# Tracing mutations in a nanobody against interleukin-27 subunit beta

The target was the fibronectin type-III domain of human interleukin-27 subunit beta.

Target sequence: PPAALTLPRVQCRASRYPIAVDCSWTLPPAPNSTSPVSFIATYRLGMAARGHSWPCLQQTPTSTSCTITDVQLFSMAPYVLNVTAVHPWGSSSSFVPFITEHIIKPD

Starting nanobody, numbered sequentially along the chain: QVQLQESGGGLVQPGGSLRLSCAASGDTSNIYYVGWYRQAPGHQRELVAVKFSGGTTFYTESVKGRFTISRDNARKMVYLQMNSLKPEDTAVYYCNAAKQYYRGGDFDIYQYWGQGTQVTVSS

Here is the predicted structure of the unmutated complex.
């Protein structure tokens, strides 16, 4: 049977108003597993099950950080970041909702 | 750091109701949002409901009108009222909270998770 899956623990930071949101994560080690993992980071606007997803830009599939560019400051829906850890036997996902006006310092 | 512990899961018939509870302990200052996620066997975890500190709430489409997230700050509790339950709501439900920090022009969000409580909807 596969090893238990752990979830990415995600932190996001608006490092420059209003250009980008940078997110990073750690993956707690699972018992009995040392396999390398890769990550797929995407985001969408809103909670709707249907909608377009865009990449949160990673340098490589094993990167533990990503950047959202082209941030909409006046969206009425939350951004929802999805960081999926791809394990040998499956995947685990963390979802991080945020509202850009709360993250980005107003003028 | 925040510790989260869920309770209130169980077996219920279709159409029934359950209320999940999530007790928060540790440093609960600066909570940015609280939320509930669920994971059914063979599926990825999905975000079900979120409540931001300003009161704004969002729900995934499949639970709108049936589930209500709420928070009692004085008791450090988060709740998910689940009505009109369907077999497809069967999953492990996880409580989630995020703290916010504002430092030097940056706004940090840091997540905490519970261990989960099983909800089974079947005849």
């Amino acid at each position: 049977p596969p090893a238990a899956l752990t979830l990415p623990r995600v932190q996001c930071r608006a490092s420059r108003y209003p250009i980008a949101v940078d997110c990073s994560w750690t993956l707690p080690p699972a018992p009995n597993s040392t396999s390398p993992v890769s990550f797929i980071a995407t985001y969408r606007l809103g909670m709707a099950a249907r909608g377009h997803s865009w990449p949160c830009l990673q340098q490589t599939p094993t990167s533990t950080s990503c950047t959202i560019t082209d941030v909409q400051l006046f969206s009425m829906a939350p951004y929802v970041l999805n960081v999926t850890a791809v394990h040998p036997w499956g995947s685990s996902s963390s979802f991080v909702p945020f509202i850009t006006e709360h993250i980005i310092k107003p003028d | 750091q925040v510790q989260l512990q869920e309770s209130g899961g169980g077996l219920v018939q279709p159409g029934g109701s359950l209320r999940l509870s999530c007790a928060a302990s540790g440093d609960t200052s600066n909570i940015y949002y609280v939320g509930w996620y669920r994971q059914a066997p063979g599926h990825q975890r999905e975000l079900v409901a979120v409540k931001f500190s300003g009161g704004t709430t969002f729900y995934t489409e499949s639970v709108k009108g049936r589930f209500t997230i709420s928070r009692d700050n004085a008791r450090k509790m988060v709740y998910l009222q689940m009505n009109s339950l369907k077999p497809e709501d069967t999953a492990v439900y996880y409580c989630n909270a995020a703290k916010q920090y504002y430092r030097g022009g940056d706004f940090d969000i840091y997540q905490y998770w519970g261990q989960g409580t099983q909800v089974t909807v079947s005849s």

None of these binders was made or tested; all structures and binding effects are predictions.

## CDR3 and the target's C-terminal end

Trial 1 introduced F107W. The way I see it, this was a predicted loss for binding relative to the starting design, which remained the parent sequence. The binder's Phe107, in CDR3, had rested against target His102 and Ile103, and the larger tryptophan kept only Ile103. Binder Tyr32 and Gln100 found new contacts on that stretch of the target, but binder Gln111 lost its hydrogen bond to the backbone of target Phe95. The indole may have fitted poorly in the loop as it then stood.

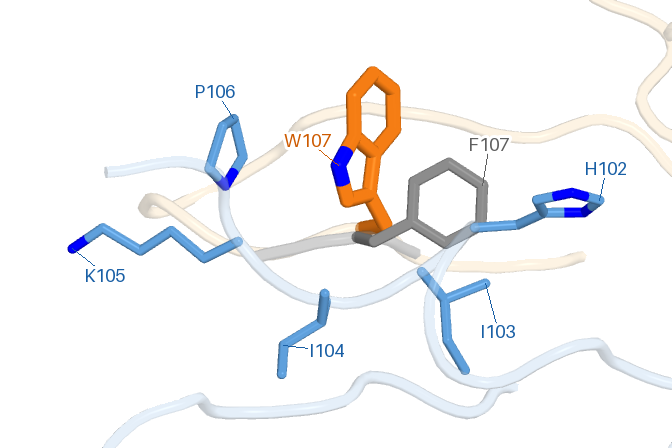
F107W beside target His102 and Ile103, with the old side chain in gray, the new one in orange and target residues in blue. Here and below, any dashes link polar atoms that lie close in one sampled model; the description keeps to bonds found in a majority of the models.

## CDR2 and the surface around target Met47 and Pro97

Trial 2 made F58V in CDR2. For this variant, the predicted affinity declined. Like the phenylalanine before it, Val58 touched target Met47 and Pro78, so the contacts alone did not explain the decline. A small branched side chain probably covered this nonpolar patch less fully than a ring did.

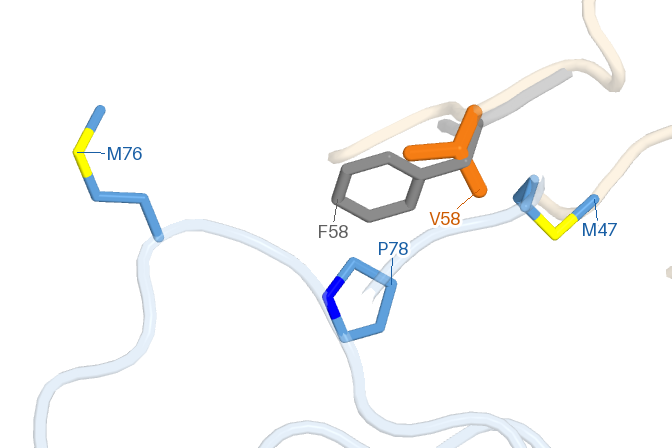
F58V with target Met47, Met76 and Pro78.

Trial 3 placed F58I/G105N in the binder: by prediction, a far poorer binder than the parent sequence. Ile58 still reached target Met47 and Pro78, while Asn105 in CDR3 grazed target Pro106, where glycine had made no lasting contact. Binder Glu61 gained target Ala49, but contacts from other binder residues to target Phe95 and Met47 disappeared. Losing either the aromatic ring or glycine's backbone freedom could have been responsible.

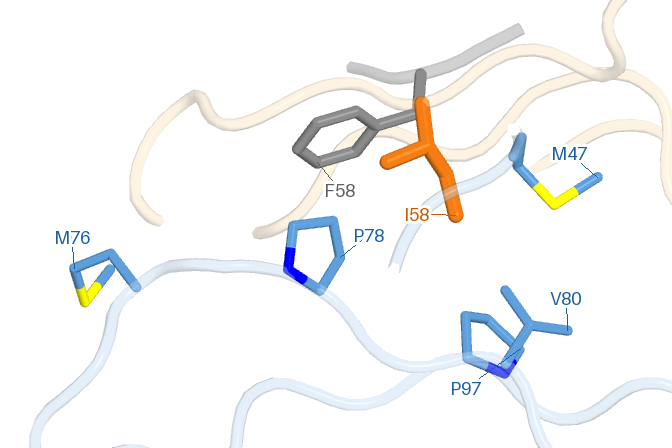
F58I among target Met47, Pro78, Val80 and Pro97.

Trial 4 combined F52H/Y59W, both in CDR2. In this variant, computed recognition of the target was far poorer than in the parent sequence. Binder Phe52 had lain against target Pro97, Phe98 and Ile99, whereas Tyr59 had only brushed target Met47. The variant could not be placed reliably on the target. A polar histidine plausibly suited that hydrophobic stretch badly, although the bulkier Trp59 may have contributed.

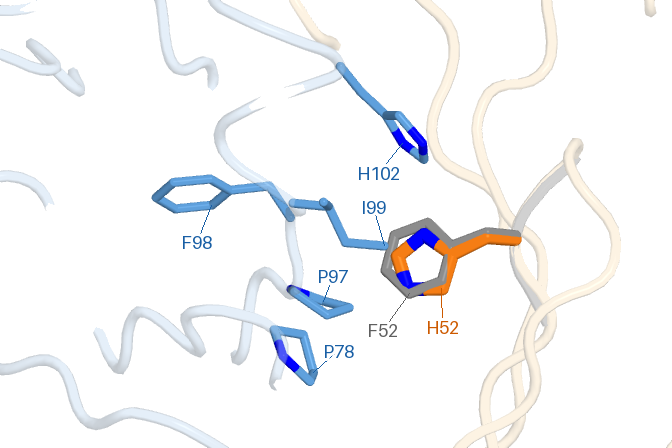
F52H near target Pro97, Phe98 and Ile99, with the variant superimposed on the earlier design's pose.

Trial 5 tried V50Y. Taken alone, this CDR2 mutation was predicted to make binding much less tight. The compact Val50 had fitted against target Met47 and Pro97, and with tyrosine no dependable bound arrangement emerged. The likely inference is that there was too little room for a rigid ring and its hydroxyl.

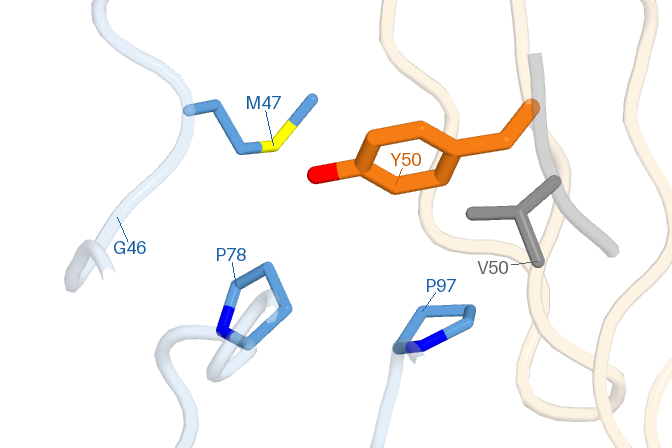
V50Y with target Gly46, Met47, Pro78 and Pro97.

When it came to F52V/Y102W in trial 6, modelled binding got much worse. The binder gave up the Phe52 ring that had covered target Pro97 through Ile99, along with a CDR3 tyrosine that had skimmed target Lys105. The resulting complex was too uncertain to interpret. Valine is hydrophobic, so position 52 may have needed size as well as greasiness, but the effect of Trp102 could not be separated out.

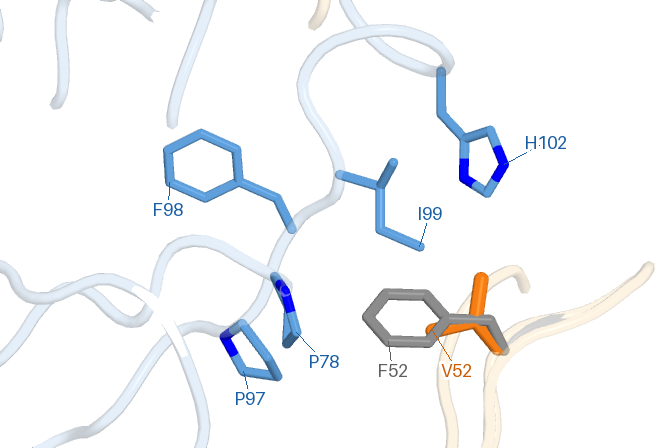
F52V near target Pro97, Phe98 and Ile99, with the variant overlaid on the earlier design's pose.

## CDR3 along the target's strands, and the neighbouring CDRs

Trial 7 brought Y102Q/Q111V into CDR3. As I read it, the pair was a predicted loss for binding. Binder Gln102 did not keep the tyrosine's faint contact with target Lys105. Binder Gln111 had hydrogen-bonded to the backbone of target Phe95, which a valine side chain cannot do, and Val111 only grazed target Val10 and Val96. Binder Phe52 picked up target His102, apparently too little to compensate.

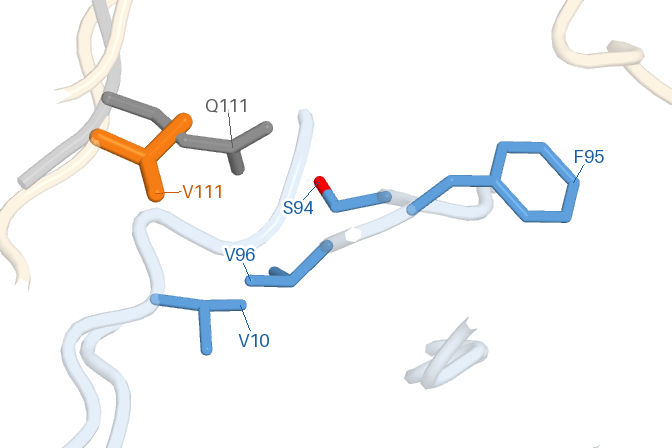
Q111V with target Val10, Ser94, Phe95 and Val96.

Trial 8 paired F107A/I109Y. For this variant, the expected affinity declined sharply. Alanine removed the ring that had met target His102 and Ile103, and tyrosine replaced an isoleucine whose backbone had hydrogen-bonded to that of target Cys12. No trustworthy pose remained, so lost packing and disturbed backbone pairing were both possible causes.

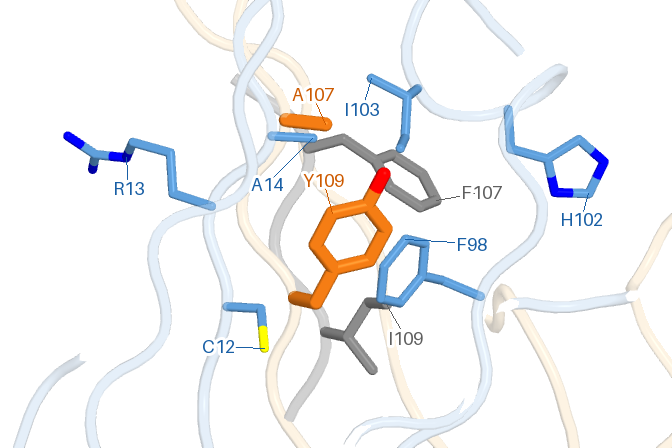
F107A/I109Y near target Cys12, Phe98, His102 and Ile103.

Trial 9 put Y33P/F107W in the binder: likely a much poorer binder than the parent sequence, according to the prediction. Tyr33 in CDR1 had leaned on target Pro97, and Phe107 on target His102 and Ile103; their replacements could not be positioned with confidence. F107W alone had cost less in trial 1, which suggested that proline added harm, perhaps by removing a ring and constraining the backbone.

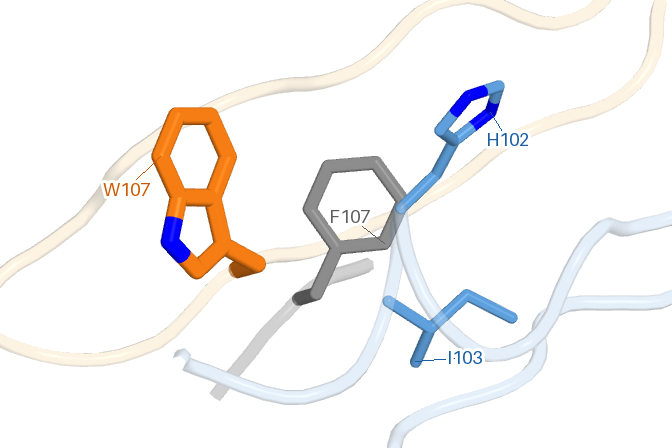
F107W beside target His102 and Ile103, with the variant superimposed on the earlier design's pose.

Trial 10 combined D106W/F107W. In this variant, predicted recognition of the target was improved over the parent sequence. Binder Asp106 had formed a salt bridge with target Arg13. Trp106 instead spread across neighbouring target strands, covering Gln11, Cys12, Arg13, Asp22, Cys23 and Ser24, a surface that plausibly suited a broad, flat indole. Binder Trp107 lay against target Ile103, hydrogen-bonded to the backbone of target Ile103 and Ile104, and paired its own backbone with target Cys12.

Binder Thr60, Gln100 and Gly105 also gained hydrogen bonds, while Asp108 lost its salt bridge to target Arg13. Since F107W alone had been unfavourable, Trp106 may have reseated the loop so that its neighbour fitted, although D106W was never tried alone. Both mutations were carried forward in the new parent sequence.

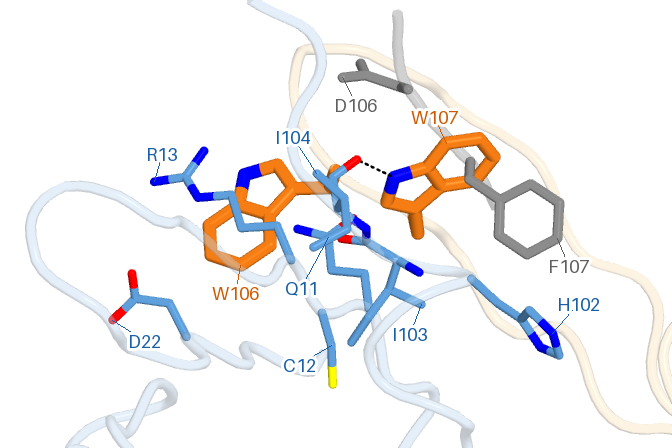
D106W/F107W with target Gln11, Cys12, Arg13, Asp22 and Ile103, the old binder overlaid on the new pose.

Trial 11 tried Y102T/Y110G. Taken as a whole, this variant was predicted to bind far less tightly than the new parent sequence. There, binder Tyr102 had rested on target Pro106 and binder Tyr110 on target Arg9. Neither replacement held a stable contact, and the hydrogen bonds from binder Thr60 and Gln100 also vanished. Aromatic rings pack well against proline and arginine, so either tyrosine may have mattered, and glycine may also have loosened the loop.

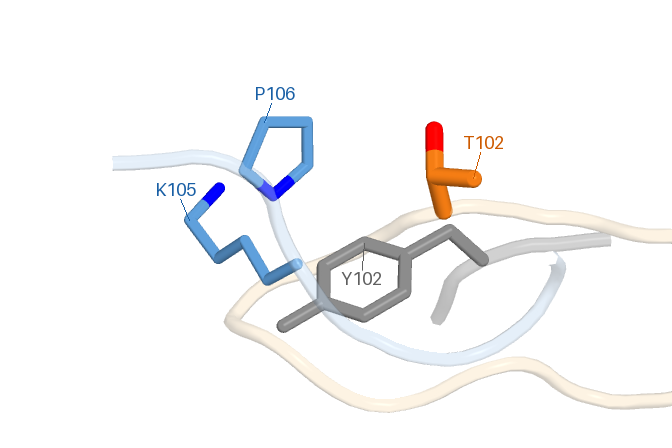
Y102T beside target Lys105 and Pro106.

When it came to Y102F/W106D in trial 12, computed binding got much worse. Binder Asp106 recovered its salt bridge with target Arg13, but the wide coverage of the strands was gone, as was the backbone bond between binder Trp107 and target Cys12. Binder Phe102 lost hold of target Pro106. This fitted the idea that Trp106 supported its neighbour, though the trial did not isolate it.

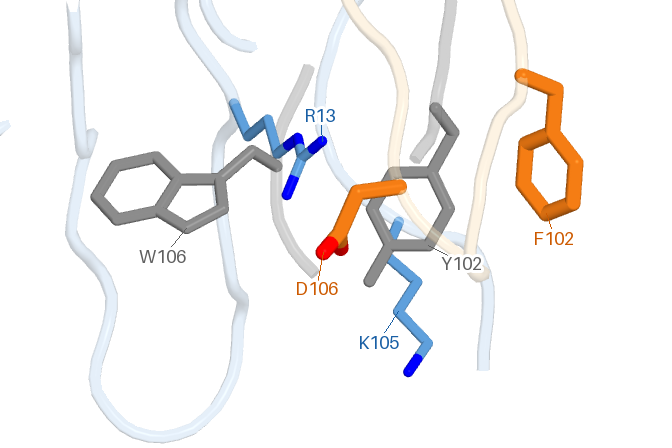
Y102F/W106D with target Arg13 and Lys105, the old binder overlaid on the new pose.

Trial 13 made V50L/Y102F. To my eye, this was a non-event for predicted binding, and the parent sequence was kept. In CDR2, Leu50 retained valine's contact with target Met47 and added Pro97, while binder Leu47 and Phe52 lost that proline and Tyr37 lost its hydrogen bond to target Phe95. Binder Phe102 stayed on target Pro106. Unless the mutations offset each other, the hydroxyl of Tyr102 was dispensable, which pointed to W106D as the main cost in trial 12.

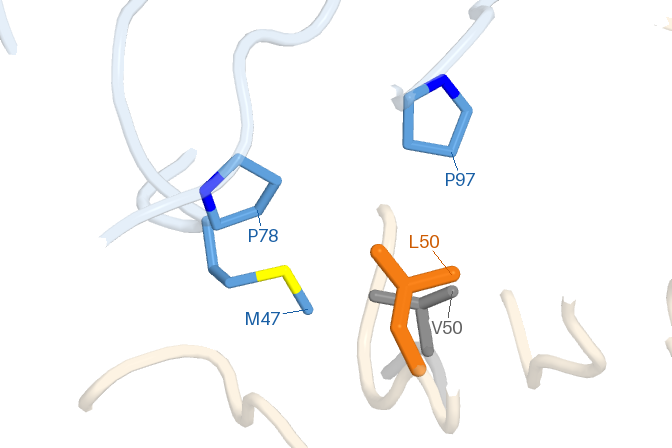
V50L with target Met47, Pro78 and Pro97.

Trial 14 introduced D108E in CDR3. For this variant, the modelled affinity declined. In the parent sequence, binder Asp108 had formed a salt bridge with target Arg9, whereas Glu108 lay against target Gln11. Binder Gly105 also lost its hydrogen bond to target Arg13, and Trp106 its contact with target Ser24. The charge was unchanged, so the extra methylene probably misplaced the carboxylate and nudged the loop.

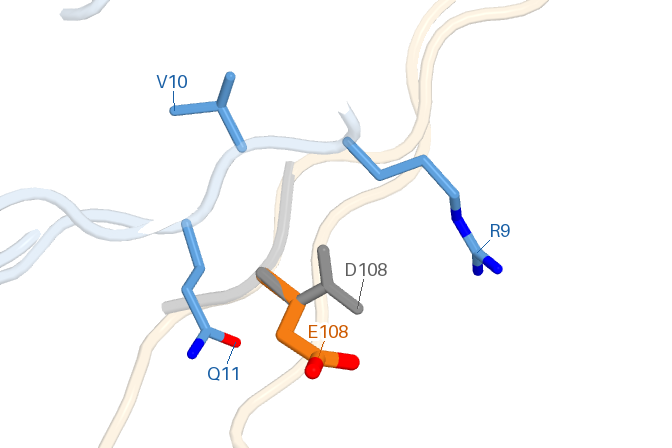
D108E with target Arg9, Val10 and Gln11.

## The target segment from Pro97 to Ile103

Trial 15 placed Q100L in the binder's CDR3: by prediction, a better binder than the parent sequence. Gln100 had hydrogen-bonded to the backbone of target His102, whereas Leu100 only brushed target His102 and Ile103. Those direct contacts did not explain the gain. However, binder Ile109 now reached target Phe98, so leucine may have helped the loop's nonpolar side chains settle. Q100L joined D106W/F107W in the parent sequence.

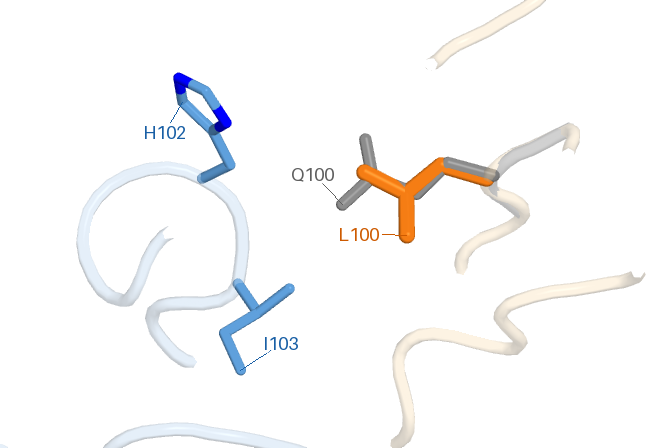
Q100L beside target His102 and Ile103.

Trial 16 made F52S in CDR2. In this variant, expected recognition of the target was far poorer than in the parent sequence. Phe52 had spanned target Pro78, Pro97, Phe98 and Ile99, and the small polar serine held none of them. The binder shifted, with Leu47, Phe58 and Ile109 also losing contacts on that patch. This single mutation isolated what trials 4 and 6 had suggested: the phenyl ring appeared to anchor this side of the interface.

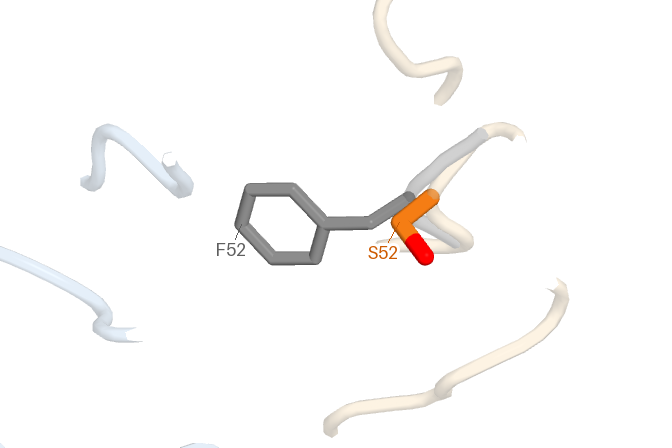
F52S with the old binder overlaid on the new pose and no target residue near enough to be drawn.

Trial 17 tried L100P. Taken alone, this mutation was predicted to loosen binding greatly. Binder Pro100 lost leucine's light touch on target His102 and Ile103, and the nanobody moved on the target. New contacts formed, including a hydrogen bond from binder Gln44 to target Ser91, but binder Leu47, Phe58 and Gly105 parted from target Pro97, Met47 and Arg13, respectively. Because leucine had contributed so little direct contact, proline's restricted backbone probably did the damage by reshaping CDR3.

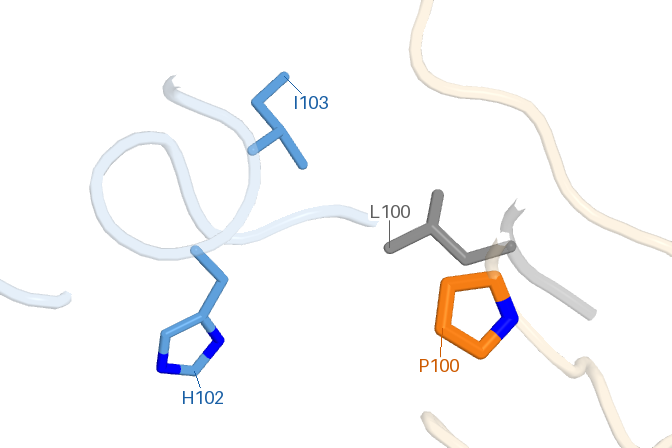
L100P with target His102 and Ile103.

## The whole interface

The best design was that of trial 15, carrying Q100L/D106W/F107W. It was predicted to bind far better than the starting nanobody, and its interface was modelled with confidence.

Final sequence: QVQLQESGGGLVQPGGSLRLSCAASGDTSNIYYVGWYRQAPGHQRELVAVKFSGGTTFYTESVKGRFTISRDNARKMVYLQMNSLKPEDTAVYYCNAAKLYYRGGWWDIYQYWGQGTQVTVSS

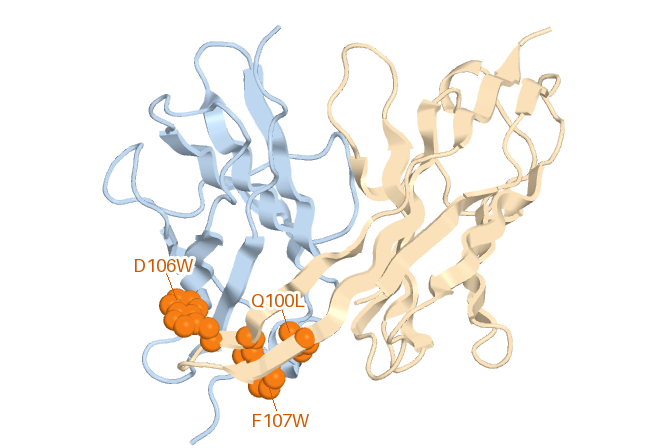
The final complex, with the target in pale blue, the binder in pale orange and the Q100L/D106W/F107W side chains as orange spheres.

The predictions favoured aromatic coverage of the target's hydrophobic patch around Met47, Pro78 and Pro97 through Ile99. On the binder, that meant phenylalanine at 52 and 58, with an aliphatic residue at 50, either valine or apparently leucine. Binder Tyr32, Tyr33, Tyr37 and Leu47 also lined this face, though their individual contributions were not isolated.

In CDR3, the predictions favoured Trp106 and Trp107 together, the former across the target's strands and the latter linking target Cys12 to the segment around Ile103. Around them, the preferred binder residues were leucine at 100, the short acidic aspartate at 108 and, less certainly, aromatic rings at 102 and 110. They argued against small or polar residues at 52, valine at 58, tyrosine at 50, glutamate at 108, proline at 100 and probably 33, and Trp107 without Trp106 beside it.